Engineer: What is the target?

Analyst: Cold shock protein CspC, a small bacterial protein that binds single-stranded nucleic acids. The site is a face of strands rich in aromatic side chains, bordered by charged loops.

Engineer: The target sequence is MVTGTVKFYNRIKSFGFINQDEGEDVFVHESGIVEGPISDNDRVEFDVEKGDKGLKAVNVKKVDG
The starting design, an 85-residue minibinder, is DEEEKLSKEELIESFRKLVRITKKALDSGNPELLIEVLKMMIGDGDDNSETKKKIIEKAKKDLDKFRKFLKRIVDGFEDFLEEES

Structure prediction before any mutation:
Amino acid sequence: MVTGTVKFYNRIKSFGFINQDEGEDVFVHESGIVEGPISDNDRVEFDVEKGDKGLKAVNVKKVDG
Amino acid sequence: DEEEKLSKEELIESFRKLVRITKKALDSGNPELLIEVLKMMIGDGDDNSETKKKIIEKAKKDLDKFRKFLKRIVDGFEDFLEEES
């Protein structure tokens, strides 16, 4: 489980990108968010899954800081 | 509520379109096309416009970083699309 800051989240298209505190930016789709909604600059904790081509965030939850 | 979200089928088609357009923009090397694609991805809406302006300005300053950022987004779209098929 890691933490990061939401770089942006497009509510209409239901995807965004998270800037990990330590690591590369990761893709997030709404289906990977368990405690939302999330917005730009929100602090979140999440797990990173490896897909065939890149990383994605799952179990995304907002945190207070 | 009414302009909030696309259906699953509409999302899949939107992602496929974005992948196609983004790959064309990356191949072209045209910075205006790259910025236009970025605007489509992050949204041109009124909310959070300062954050979005910052992202766009950062992209204009360092196009190599911006190209890498777009490639990572495309990778995420393609992985999502494969899981849905």
What kind of evidence do we have?

Analyst: All structures and outcomes here are computed, and none is confirmed by experiment. Mutations are always in the binder, and the partners I name are the target's unless I say otherwise. Each round is compared with the working design, the best so far.

Engineer: We begin with E4->S, L18->F and F69->L. E4 grazes R11 and I12, L18 rests on K13, and F69 covers K7, F8 and F17.

Analyst: The variant comes out far behind in the prediction, with no reliable placement. Reshaping two hydrophobic contacts may spoil the fit, but neither can be singled out.

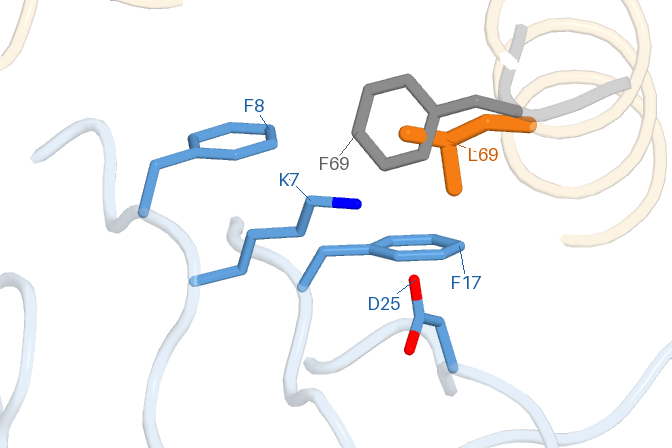
F69->L overlaid on the earlier pose near K7, F8 and F17, with the old side chain gray, the new one orange and target residues blue. Dashes in these pictures mark polar contacts in a single prediction; the description keeps to bonds found in a majority of the models.

Engineer: Next are I73->L and E82->L. I73 lies against F8 and F17, and E82 is near the similarly charged D52.

Analyst: The prediction is essentially level, so neither is kept. L73 touches the same rings, suggesting either aliphatic shape fits. L82 only brushes D52, and removing the repulsion brings no evident gain.

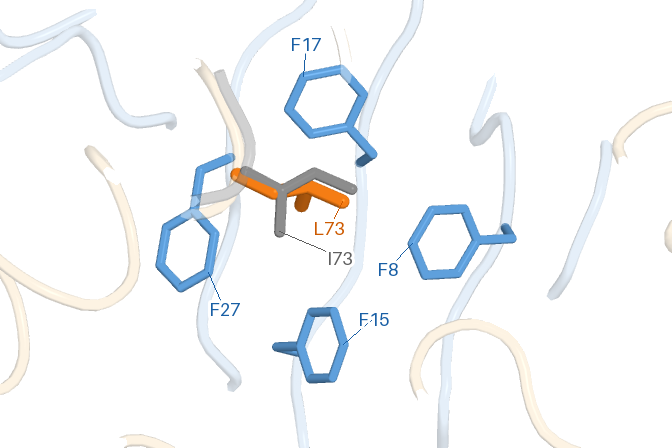
I73->L beside target F8, F15, F17 and F27.

Engineer: What about K5->E, N48->D and E78->D? K5 and E78 form salt bridges with E30 and K53, while N48 touches D40.

Analyst: They are computed to be unfavorable, and the pose is uncertain. Two new acids would face target acids, and the shorter D78 might not reach K53. Any of these could matter.

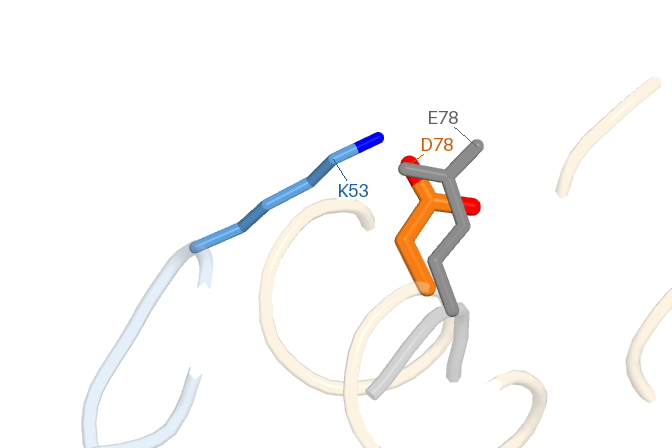
E78->D beside target K53.

Engineer: And E3->D with E4->K? Both glutamates skim I12, and E4 also skims R11.

Analyst: Predicted affinity hardly moves, and the starting design stays. Neither replacement holds a lasting contact, so this tip probably contributes little.

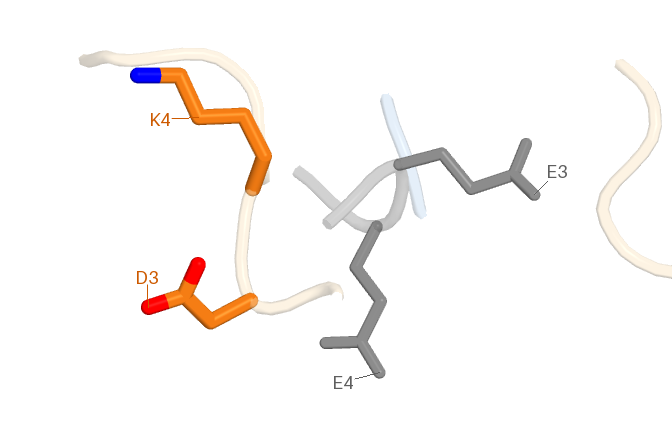
E3->D and E4->K, with the old binder overlaid on the new pose.

Engineer: Now E3->I, K52->R and I73->M. E3 grazes I12, K52 has no regular partner, and I73 meets F8 and F17.

Analyst: It is a draw in the prediction, so nothing carries over. I3 is unengaged, R52 pairs with D40, and M73 adds target F15 to its contacts, while binder L11 leaves S14. Extra contacts need not mean a better design.

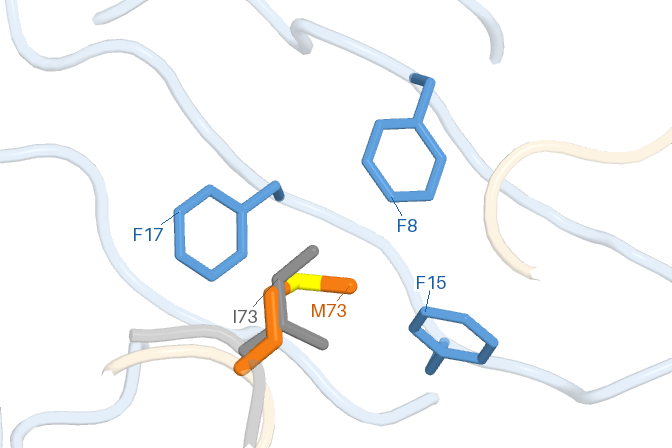
I73->M among target F8, F15 and F17.

Engineer: Take I42->L, I55->K and E78->L. Both isoleucines sit on F8, and E78 pairs with K53.

Analyst: This set is expected to reduce affinity sharply, and no dependable pose emerges. Putting a charge beside F8 while removing a salt bridge could explain it.

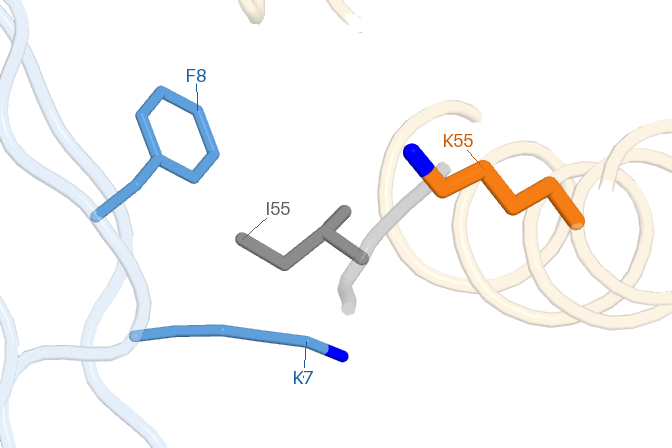
I55->K overlaid on the earlier pose near target K7 and F8.

Engineer: How about F69->R and G76->Y? F69 spans K7, F8 and F17, and G76 just reaches F27.

Analyst: The pair falls far behind in the prediction, without a trustworthy pose. Arginine would bring positive charge near K7, and tyrosine may not fit in a glycine's space.

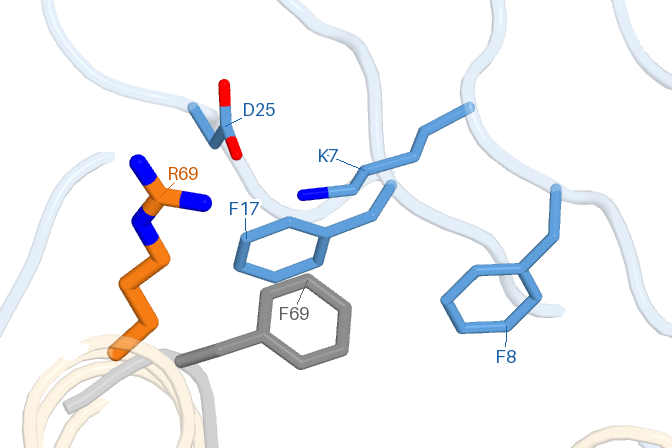
F69->R overlaid on the earlier pose near target K7, F8, F17 and D25.

Engineer: Then F69->Q and D75->I, where F69 has those same partners and D75 leans on K53?

Analyst: The computed effect is unfavorable. Q69 hydrogen-bonds to K7 and D25 but leaves the rings. I75 still touches K53, though binder D79 loses its bond to the D52 backbone. The new polar contacts may not repay the lost aromatic packing.

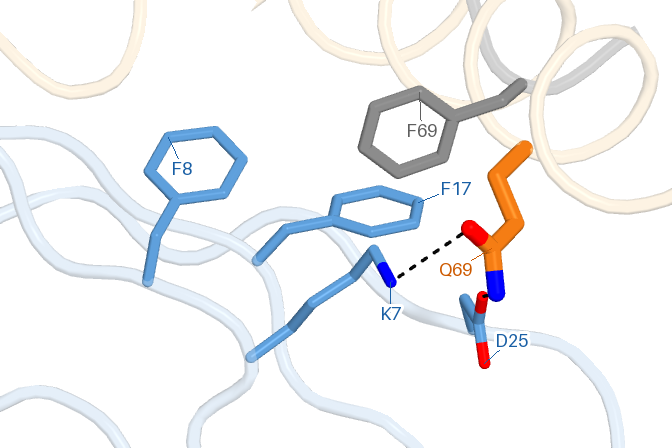
F69->Q near target K7, F8, F17 and D25.

Engineer: Consider I73->R and D79->E. I73 contacts F8 and F17, while D79 lies along G51 to K53 and hydrogen-bonds to the backbone of D52, K53 and G54.

Analyst: A large drop in affinity is expected, and the placement is unresolved. Arginine could bury a charge among the rings, and glutamate may be too long for that loop. We still have the starting design.

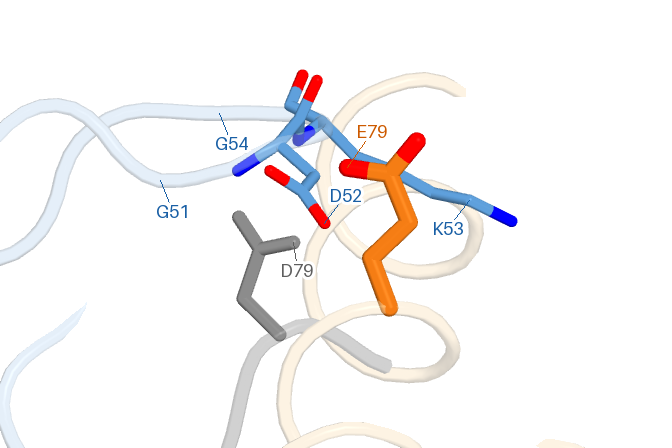
D79->E overlaid on the earlier pose beside target G51 to G54.

Engineer: Next come L11->Q and T51->N. L11 rests against K13 and S14, and T51 touches D40 and hydrogen-bonds to N41.

Analyst: Together they come out far ahead in the prediction and enter the working design. Q11 hydrogen-bonds to S14 and H29, and N51 to D40 and the K7 backbone. Binder L6 also settles against I12 and K13. Amides can both donate and accept hydrogen bonds, which probably suits these polar edges, though the credit is shared.

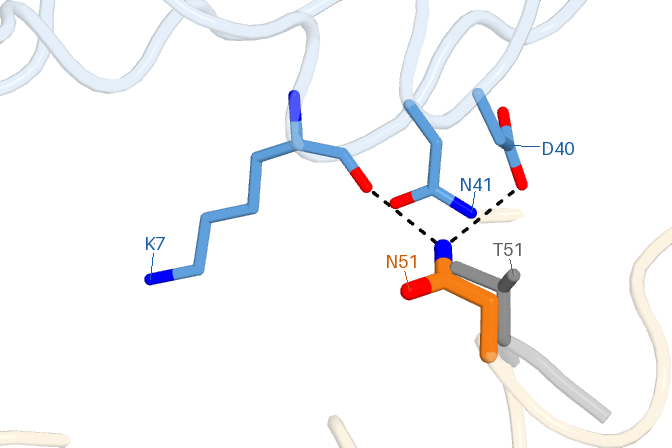
T51->N near target K7, D40 and N41.

Engineer: What of S14->V and E82->R? Binder S14 hydrogen-bonds to K13, and E82 still faces D52.

Analyst: They are computed to be neutral and are not adopted. V14 lies against K13, and R82 makes a salt bridge with D52. Exposed charge pairs often add little because water competes for them.

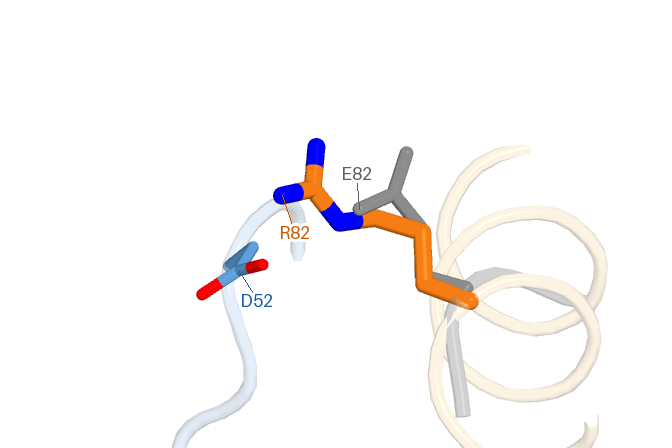
E82->R beside target D52.

Engineer: Now F69->M and D75->N. F69 sits over K7, F8 and F17, and D75 against K53.

Analyst: These are expected to enhance affinity, and both join the working design. M69 keeps K7 and F17, binder I55 gains contact with F8, and N75 adds a hydrogen bond to the K53 backbone. Flexible, nonpolar methionine may fit in a way that branched leucine and the polar replacements do not, but position 69 never changes alone.

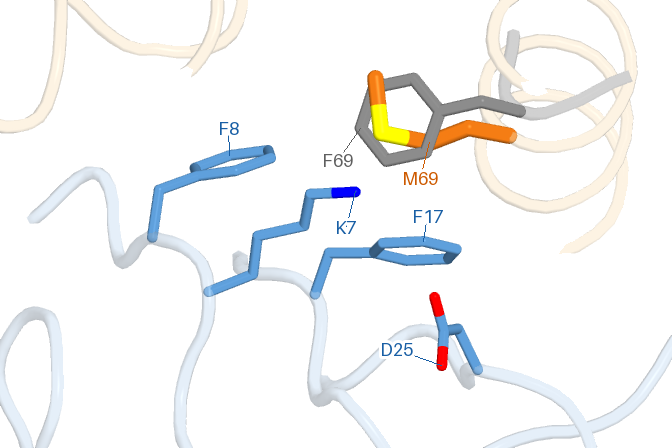
F69->M near target K7, F8, F17 and D25.

Engineer: And F77->Y, D79->Q and F80->M? F77 meets target F15 and F27, D79 holds the backbone from D52 to G54, and F80 meets H29.

Analyst: The combination is computed to be strongly unfavorable. Y77 and M80 keep their partners, but Q79 misses G54, and binder L6 comes away from I12. As with glutamate, extra length at 79 may disturb the loop contact. Burying tyrosine's hydroxyl could also be costly.

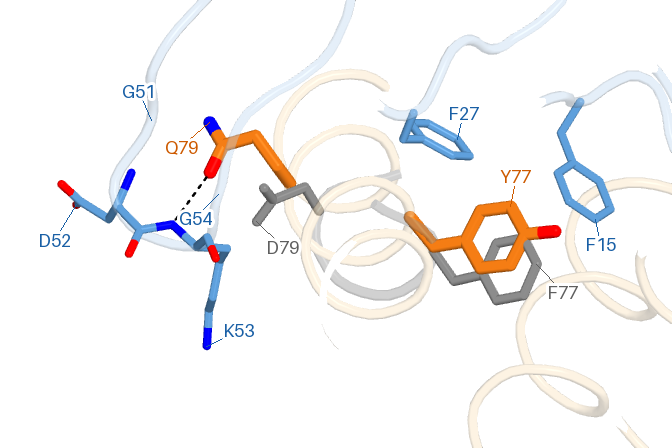
D79->Q and F77->Y near target F15, F27 and G51 to G54.

Engineer: Suppose we take M40->L and F77->M. M40 brushes N10 and K13, and F77 covers target F15 and F27.

Analyst: Expected affinity is about unchanged, so the working design stands. Both replacements keep the same partners, suggesting that 77 can be nonpolar without being aromatic.

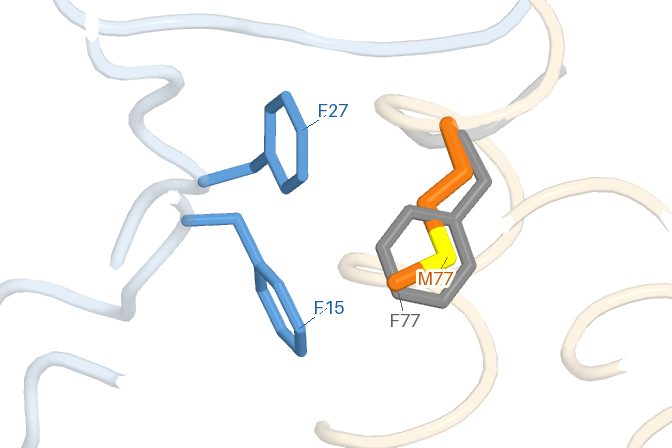
F77->M against target F15 and F27.

Engineer: What about E50->P and L63->S, where neither residue has a consistent target contact?

Analyst: The prediction shows no real difference, and they are set aside. Both positions remain off the interface, which probably explains it.

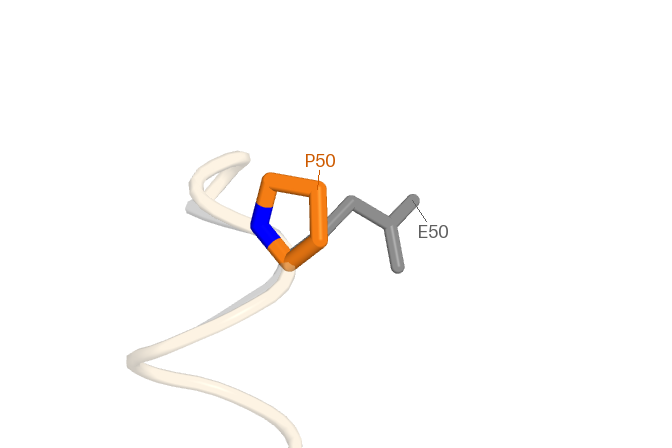
E50->P, with no target residue close enough to draw.

Engineer: Next are E2->V, G43->Y and F66->A. G43 lightly touches N10, and the others have no stable partner.

Analyst: This variant comes out ahead in the prediction and becomes the working design. V2 and A66 stay unengaged, while Y43 makes a backbone hydrogen bond with N10. Binder D44 now touches N10 and bonds to the R11 backbone, and binder K52 pairs with D40. The binder loop may be better seated, with no clear role for the tyrosine ring itself.

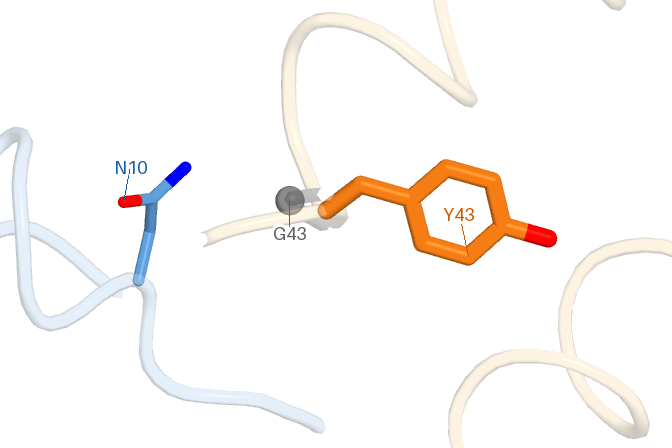
G43->Y beside target N10.

Engineer: How do E3->W and Q11->N fare? E3 has no settled contact, and Q11 hydrogen-bonds to H29.

Analyst: They are expected to reduce affinity greatly. W3 finds no partner, and N11 only grazes K13. Binder K5 loses E30, and binder L6 loses I12. Asparagine is probably too short to reach H29, although tryptophan may contribute to the loss.

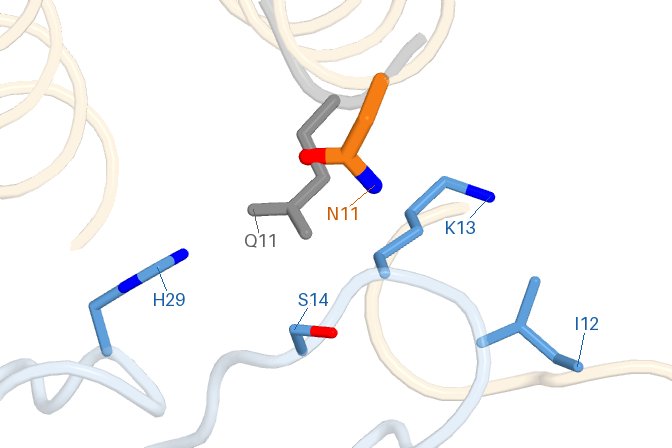
Q11->N near target I12, K13, S14 and H29.

Engineer: Then M41->N, R72->H and E83->W? M41 has a backbone bond with N10 and touches target F15. R72 lies on F17 and pairs with E24, and E83 pairs with K56.

Analyst: The prediction puts this far behind. Binder N41 keeps the backbone bond but leaves F15, H72 retains only F17, and W83 simply leans on K56. Losing two salt bridges and a hydrophobic contact together is a plausible cause.

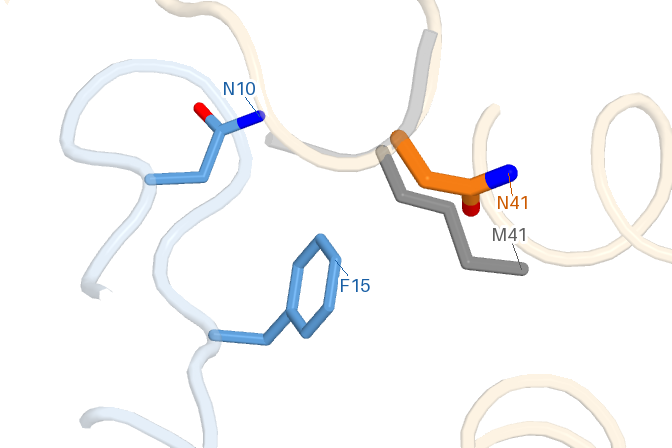
M41->N near target N10 and F15.

Engineer: And E3->V, E50->P and F77->M? E3 and E50 have no steady partners, and F77 rests on target F15 and F27.

Analyst: The computed result is a tie, and none is retained. V3 touches R11 and I12, P50 stays clear, and M77 again covers both rings, consistent with their earlier tolerance.

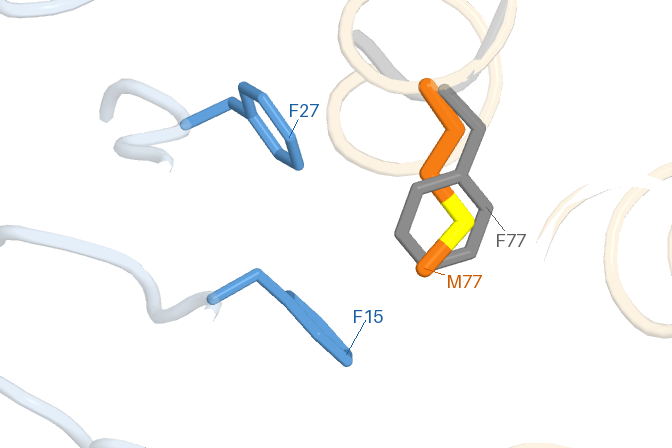
F77->M beside target F15 and F27.

Engineer: Which design is best overall?

Analyst: The working design, which carries E2->V, L11->Q, G43->Y, T51->N, F66->A, F69->M and D75->N. It comes out far ahead of the start in the prediction, with a confidently modelled interface.

Its sequence is DVEEKLSKEEQIESFRKLVRITKKALDSGNPELLIEVLKMMIYDGDDNSENKKKIIEKAKKDLDKARKMLKRIVNGFEDFLEEES

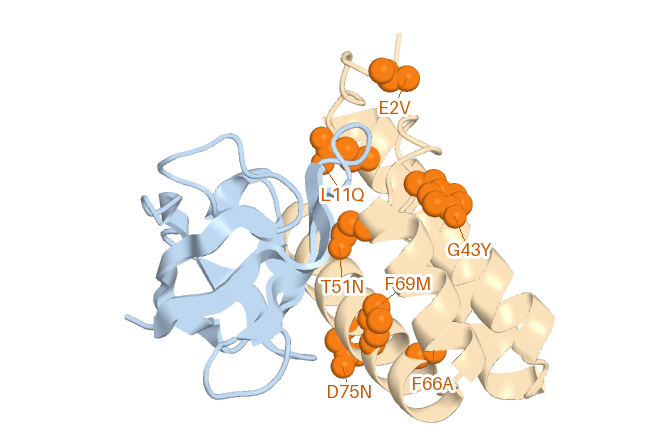
The final complex, with the target pale blue, the binder pale orange and side chains that differ from the start as orange spheres.

Engineer: So what does this target want from a binder?

Analyst: The predictions favor nonpolar cover for target F8, F15, F17, F27 and H29, supplied by binder F15, M41, I42, I55, M69, I73, F77 and F80. Leucine or methionine is tolerated at 73, and methionine at 77, whereas 69 seems more selective.

Around that center, they favor polar side chains of the right length: binder Q11 for H29, N51 for K7 and D40, N75 for K53, and D79 for the backbone from D52 to G54. Binder L6, Y43 and D44 hold the target's N10 to K13 stretch, while binder K5, K52, R72 and E83 pair with E30, D40, E24 and K56.

Since the mutations come in groups, the cautions are inferences. The predictions argue against charged or polar replacements over the aromatic rings, shortening Q11, lengthening D79, and giving up several salt bridges at once.